# Side-chain replacements in a minibinder against Babesia programmed cell death protein 5

The target is programmed cell death protein 5 from Babesia.

Target sequence: MDGMDFNAAAQNAQATAQNKQEEEAKRESLMEARRMTLRTLLTVEAQERLNRIAIVKPDKALKIENYLLQTVFAAGRRNKMDDSELKHLIEVMSGGNTSTISNIKVCCIIR

Starting binder, the first parent: HPSDKELFRYLYSLFQKIIKAIEGGGSKERFERVLRRLKRAEKEMDPDTPENQKEFVRLQISFIEKRLKRMDNQ

A model of the two together, with the target as the first chain:
Amino acid sequence: MDGMDFNAAAQNAQATAQNKQEEEAKRESLMEARRMTLRTLLTVEAQERLNRIAIVKPDKALKIENYLLQTVFAAGRRNKMDDSELKHLIEVMSGGNTSTISNIKVCCIIR
Amino acid sequence: HPSDKELFRYLYSLFQKIIKAIEGGGSKERFERVLRRLKRAEKEMDPDTPENQKEFVRLQISFIEKRLKRMDNQ
Repeated sequence: MDGMDFNAAAQNAQATAQNKQEEEAKRESLMEARRMTLRTLLTVEAQERLNRIAIVKPDKALKIENYLLQTVFAAGRRNKMDDSELKHLIEVMSGGNTSTISNIKVCCIIR
Repeated sequence: HPSDKELFRYLYSLFQKIIKAIEGGGSKERFERVLRRLKRAEKEMDPDTPENQKEFVRLQISFIEKRLKRMDNQ
């Protein structure tokens, strides 16, 4: 009886490991798609700035990336956001004054 | 440019379908359908289309083709 229980447990552990590996591959695919999208939105220098922030303050970088993907990218820019534009956006987000960014930056992005 | 915004919204909707297909363990058929639409959009897009939108289409195509090749190798 114990040998049958061990075999079932071993098969369950293998199936669990395969499911975990599949979920990790899915997560990596989603992160690649996210990075791919950001690459089309940002110049190389802007990407480097965001990468540096991600190393030091990963939670801050995640908030910036989500805003870029959900608001700036979704608005459909004709050209990539450069380092100066990204730096200014981050400063406004850190200041918490959304009325200024809404009145000026949103108009520029939409136009 | 208004036509650029309409194209972008379409491309963005296709990208969301790719994301949902990945999240739901989508079938090869789902990825192939989106791929056909992306290739049609690439062929029919205006030559004046902004370069970042052209890059977005090409990267989506490359991403799906890589995934389909991996599915074929299993």

All structures and binding effects described here are computed predictions rather than measurements.

## Isoleucine 19 to phenylalanine

What happens when isoleucine 19, in the binder's first helix, changes to phenylalanine?

Result: The mutant ranks far worse. Ile19 rests against target Leu30, whereas the mutant cannot be placed reliably on the target. The rigid ring may be too bulky here.

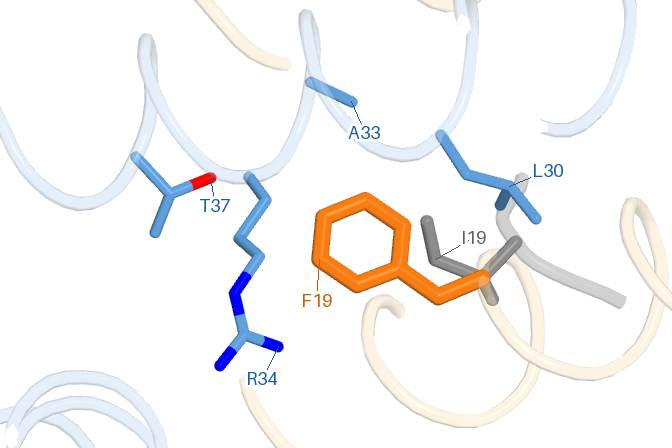
Isoleucine 19 to phenylalanine near target Leu30, Ala33, Arg34 and Thr37, with the old side chain gray, the new one orange and target residues blue. Only one of the repeated predictions is pictured each time, with dashes for its possible hydrogen bonds; the text goes by what most predictions agree on, which may be fewer bonds.

## Phenylalanine 8 to tyrosine

How does changing first-helix phenylalanine 8 to tyrosine affect the binder?

Result: The ranking is about the same, so the parent stays. Tyr8 keeps target Phe73 and Gly76 but loses Ala74, while binder Phe15 gains target Met36. The added hydroxyl seems tolerated.

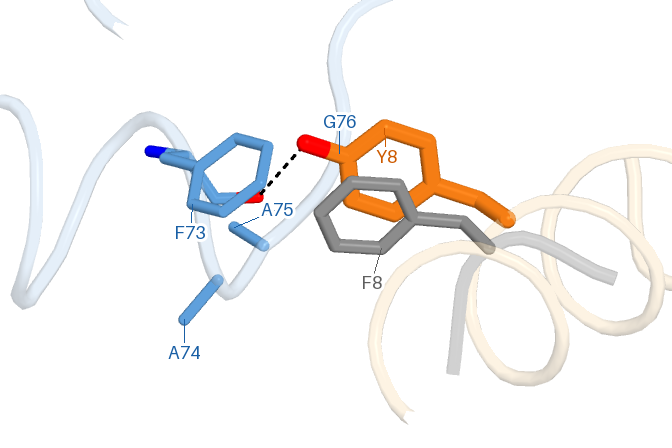
Phenylalanine 8 to tyrosine beside target Phe73, Ala74, Ala75 and Gly76.

## Lysine 66 to leucine

What follows from changing lysine 66 to leucine in the binder's third helix?

Result: The mutant is inferior by the score. Lys66 forms a salt bridge with target Glu32, which uncharged leucine cannot do, and the mutant's binding position is uncertain.

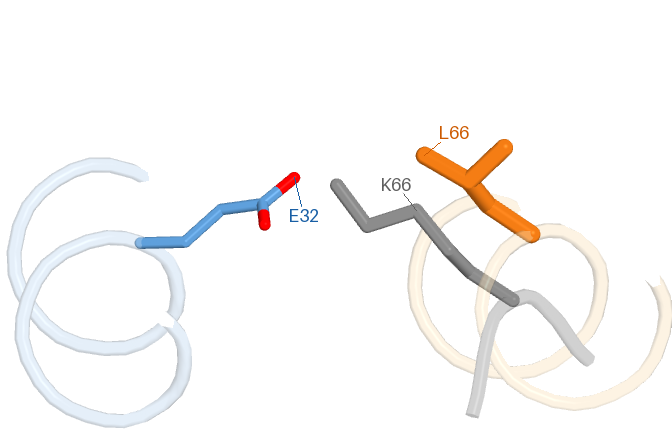
Lysine 66 to leucine beside target Glu32.

## Glutamine 60 to methionine

And glutamine 60 to methionine, in the same helix?

Result: The modelled interaction gets stronger, and this mutant becomes the parent. Gln60 only grazes target Met36; Met60 settles against it, probably because a flexible nonpolar chain suits another methionine. Binder Phe15 trades target Ala33 for Met36, and binder Phe63 loses target Ser29.

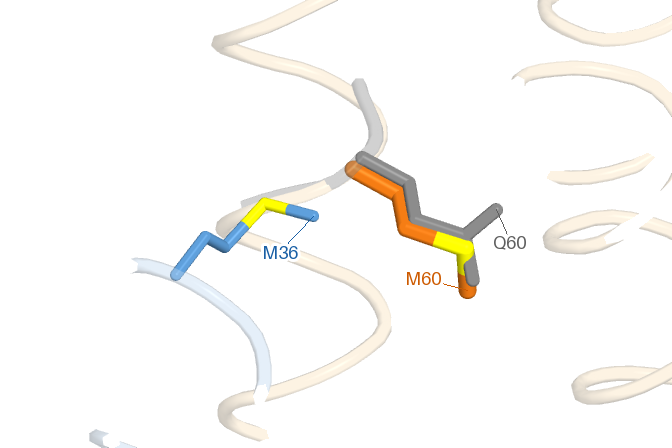
Glutamine 60 to methionine beside target Met36.

## Asparagine 52 to glutamine

How does the binder respond to asparagine 52 to glutamine in its third helix?

Result: It ranks far worse. Asn52 hydrogen-bonds to the backbone of target Arg77, but the mutant has no dependable docked arrangement. An extra methylene may push the amide out of register.

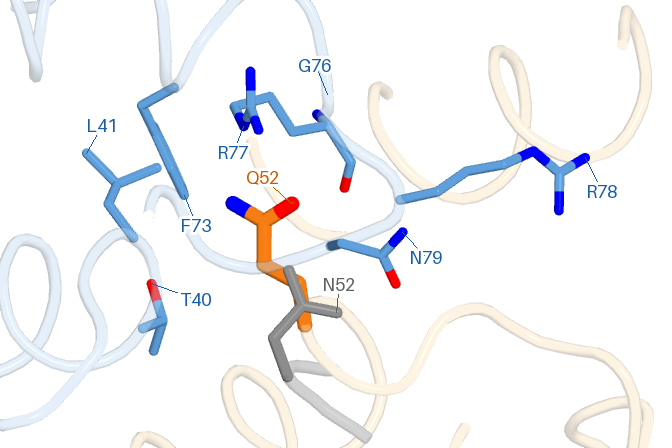
Asparagine 52 to glutamine near target Thr40, Phe73, Arg77 and Arg78.

## Proline 50 to glutamate

What does proline 50 to glutamate do in a binder loop?

Result: The mutant is far inferior by the score. Pro50 lies against target Arg78. Glutamate could in principle pair with arginine, yet no convincing complex emerges, so proline's rigidity may matter more.

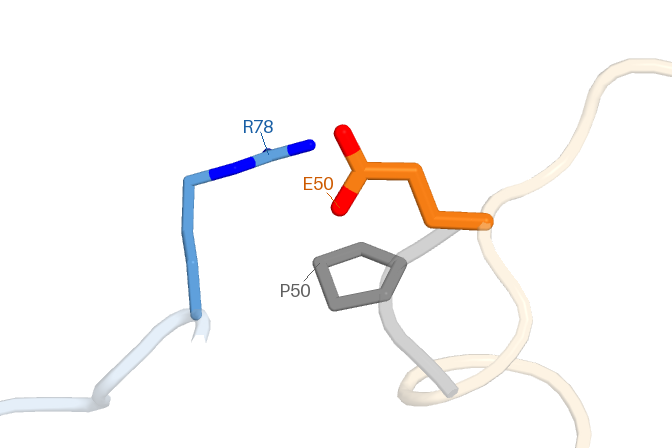
Proline 50 to glutamate beside target Arg78, with the mutant overlaid on the parent's pose.

## Glutamate 55 to aspartate

What if glutamate 55, in the binder's third helix, changes to aspartate?

Result: The ranking is far worse. Glu55 touches target Thr40 and forms a salt bridge with target Lys80; the mutant's placement is unreliable. Aspartate keeps the charge but may lack the reach.

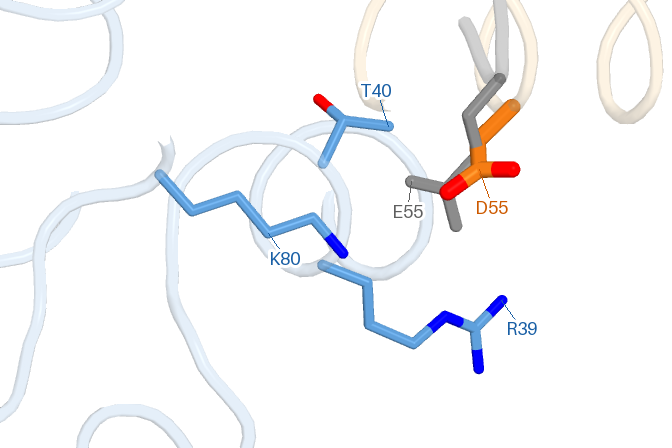
Glutamate 55 to aspartate near target Arg39, Thr40 and Lys80.

## Tyrosine 12 to phenylalanine

How does tyrosine 12 to phenylalanine fare in the binder's first helix?

Result: The modelled interaction gets much weaker. Without its hydroxyl, the ring keeps target Phe73 but loses Ala74. Binder Glu23 also loses target Leu30, and binder Phe63 loses target Ala33. These scattered losses suggest a shifted fit, though they hardly explain so large a drop.

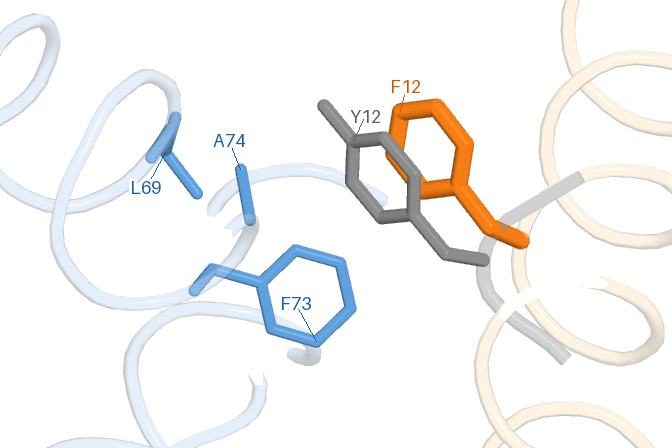
Tyrosine 12 to phenylalanine near target Leu69, Phe73 and Ala74.

## Glutamine 53 to tryptophan

What comes of glutamine 53 to tryptophan in the binder's third helix?

Result: This replacement is expected to enhance affinity and joins Met60 in the parent. Gln53 scarcely reaches target Arg77. Trp53 hydrogen-bonds to that residue's backbone and lies against target Gly76 and Arg78. Its broad ring, carrying a hydrogen-bond donor, appears well suited to this loop.

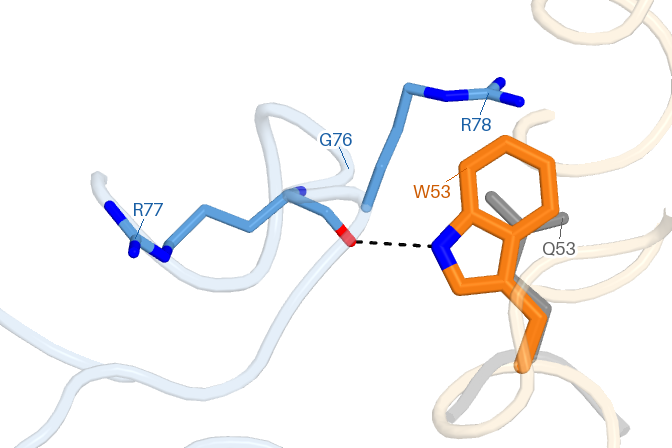
Glutamine 53 to tryptophan beside target Gly76, Arg77 and Arg78.

## Phenylalanine 63 to tyrosine

What is the effect of phenylalanine 63 to tyrosine, farther along that helix?

Result: The mutant ranks worse. Phe63 contacts target Glu32, Ala33 and Met36, while Tyr63 retains only Glu32. Binder Asn52 gains target Lys80, and binder Ile22 loses target Lys26. The hydroxyl may be too bulky or polar for this site.

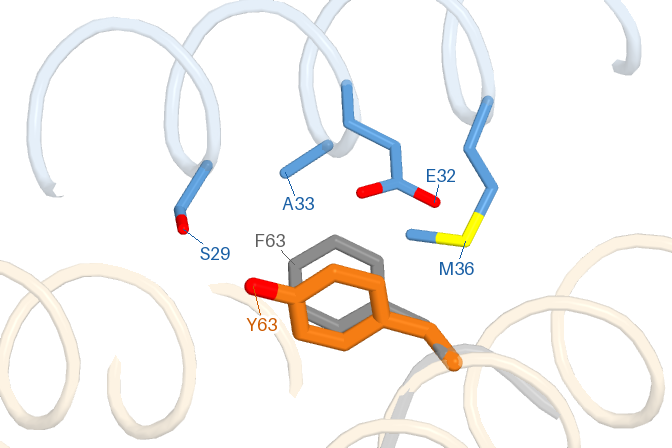
Phenylalanine 63 to tyrosine near target Ser29, Glu32, Ala33 and Met36.

## Arginine 67 to lysine

Where does arginine 67 to lysine, in the third helix, leave the binder?

Result: The score is essentially unchanged, and the parent keeps arginine. Lys67 preserves the hydrogen bond to target Ser29, but loses the packing there and the salt bridge to target Glu32. Binder Phe63 also loses target Ala33. That salt bridge appears dispensable.

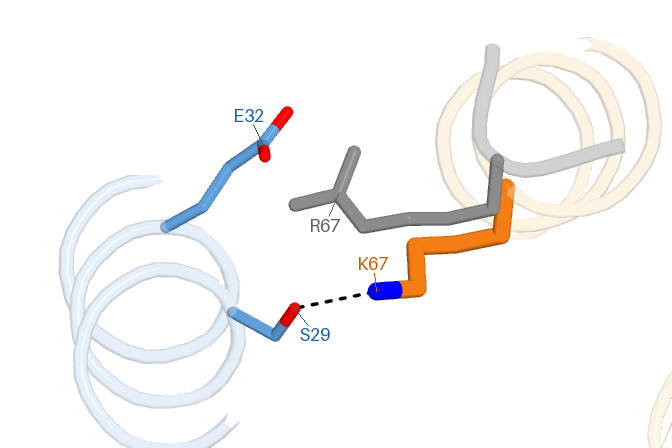
Arginine 67 to lysine beside target Ser29 and Glu32.

## Phenylalanine 63 to leucine

How about phenylalanine 63 to leucine in the binder's third helix?

Result: The mutant is superior by the score and becomes the parent, retaining Trp53 and Met60. Leu63 meets the same target residues, Glu32, Ala33 and Met36, while binder Phe15 loses Met36. The contacts do not explain the gain; a smaller nonpolar group may simply fit more comfortably.

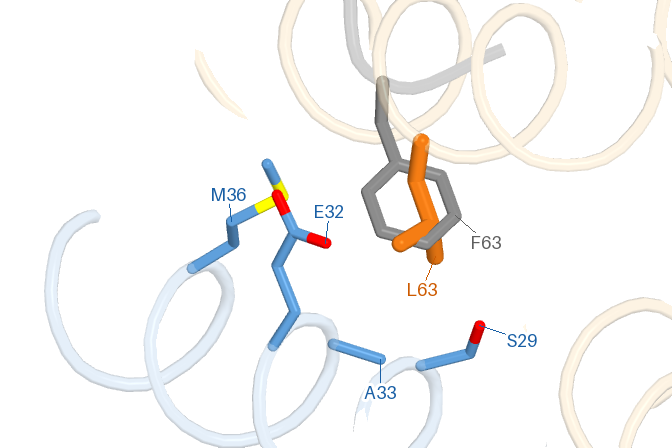
Phenylalanine 63 to leucine near target Ser29, Glu32, Ala33 and Met36.

## Phenylalanine 56 to tyrosine

What does the binder make of phenylalanine 56 to tyrosine in its third helix?

Result: Predicted affinity is greatly reduced. Both rings contact target Thr40 and Phe73, although binder Asn52 loses target Arg78. The contacts reveal little; burying a hydroxyl may be costly here.

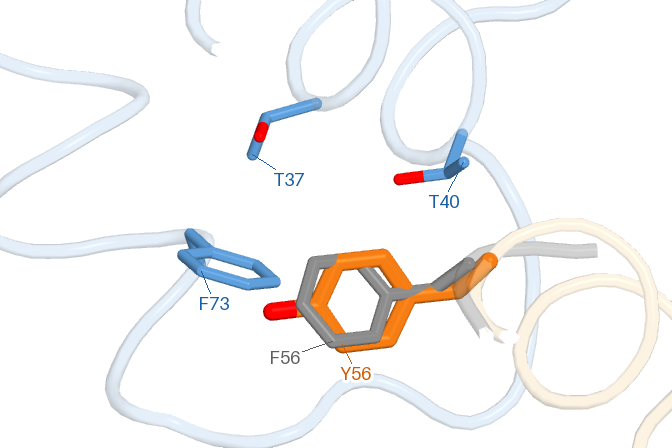
Phenylalanine 56 to tyrosine near target Thr37, Thr40 and Phe73.

## Glycine 25 to lysine

What happens with glycine 25 to lysine in a binder loop?

Result: The mutant ranks about level and is not carried forward. Gly25 brushes target Lys26, and Lys25 brushes target Glu22, without forming a steady salt bridge. The position seems peripheral.

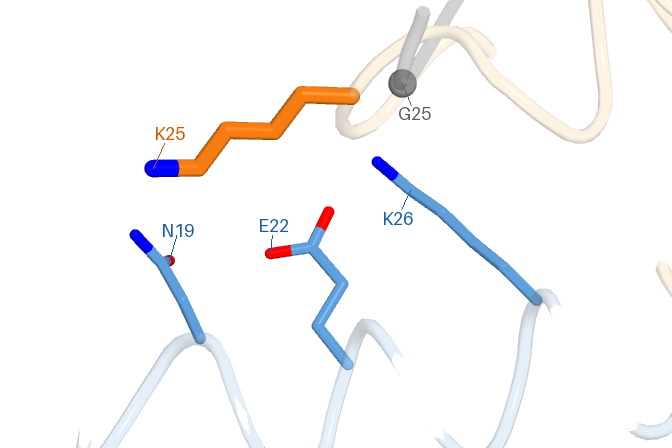
Glycine 25 to lysine near target Asn19, Glu22 and Lys26.

## Isoleucine 19 to valine

How does isoleucine 19 to valine affect the binder's first helix?

Result: The modelled interaction gets weaker. The shorter Val19 only skims target Leu30. Binder Phe15 gains target Ala33, but binder Asn52 and Met60 lose target Arg78 and Met36, respectively. Taken with the phenylalanine mutant, this suggests a narrow size preference.

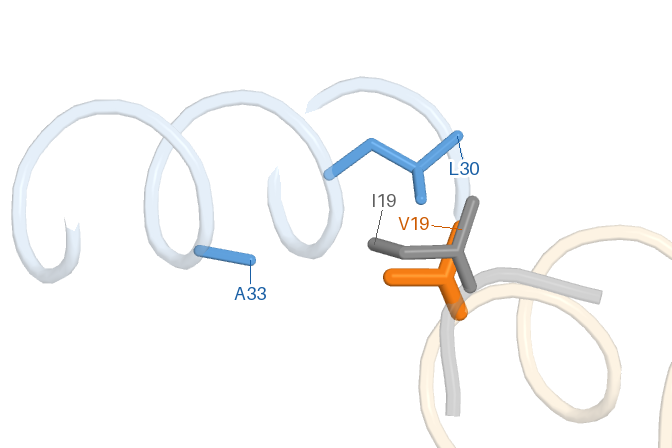
Isoleucine 19 to valine beside target Leu30 and Ala33.

## Glutamate 55 to arginine

What follows when the binder's third-helix glutamate 55 changes to arginine?

Result: The mutant ranks far worse. In this parent, Glu55 forms salt bridges with target Arg39 and Lys80 and touches Thr40. The mutant has no trustworthy bound position, plausibly because like charges repel. Alongside aspartate, this suggests that both charge and length matter.

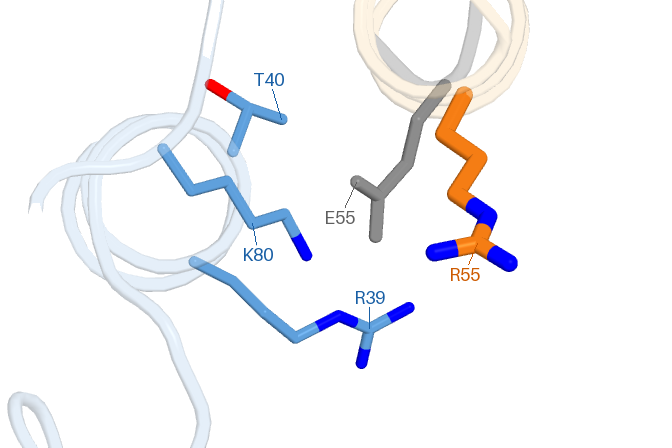
Glutamate 55 to arginine near target Arg39, Thr40 and Lys80, with the mutant overlaid on the parent's pose.

## Valine 34 to leucine

What about valine 34 to leucine in the binder's second helix?

Result: The replacement is expected to reduce affinity. Neither side chain consistently touches the target, yet binder Asn52 loses target Arg78 and binder Met60 loses target Met36. The effect is presumably indirect, perhaps through the binder's own packing.

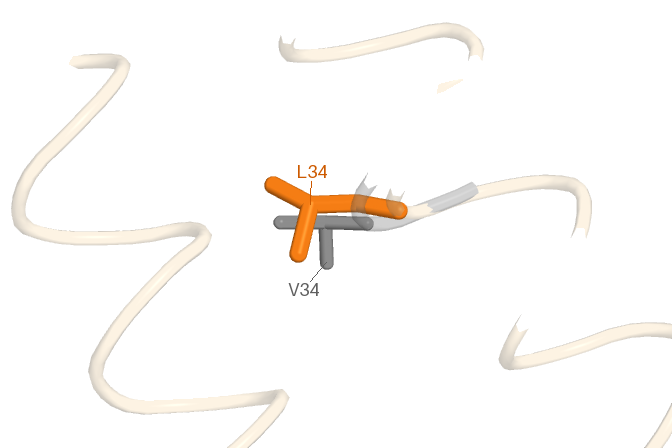
Valine 34 to leucine, with no target residue close enough to draw.

## What the target wants

The best design combines glutamine 53 to tryptophan, glutamine 60 to methionine and phenylalanine 63 to leucine. It ranks far better than the start, with a confidently predicted interface.

Final sequence: HPSDKELFRYLYSLFQKIIKAIEGGGSKERFERVLRRLKRAEKEMDPDTPENWKEFVRLMISLIEKRLKRMDNQ

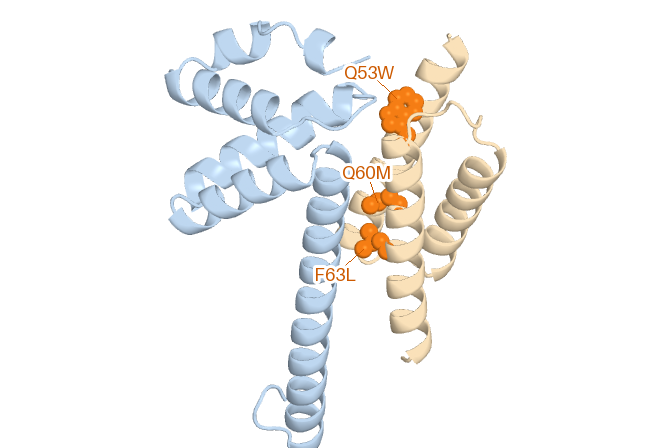
The final complex, with the target pale blue, the binder pale orange and side chains that differ from the start as orange spheres.

Along the target's helices, the predictions favor closely fitted nonpolar binder side chains: Ile19 against target Leu30, Met60 and Leu63 around target Met36, and Phe56 against target Thr40 and Phe73. Binder Tyr12, beside target Phe73 and Ala74, does better with its hydroxyl, while position 8 accepts phenylalanine or tyrosine.

At the target's Gly76 to Lys80 loop, they favor binder Pro50 against Arg78, with Asn52 and Trp53 hydrogen-bonding to the Arg77 backbone. They also favor complementary charges: binder Glu55 facing target Arg39 and Lys80, and binder Lys66 facing target Glu32.

The predictions argue against tyrosine at binder positions 56 and 63, resizing Ile19, lengthening Asn52, and shortening Glu55 or reversing its charge. Even away from the interface, they favor valine over the larger leucine at binder position 34.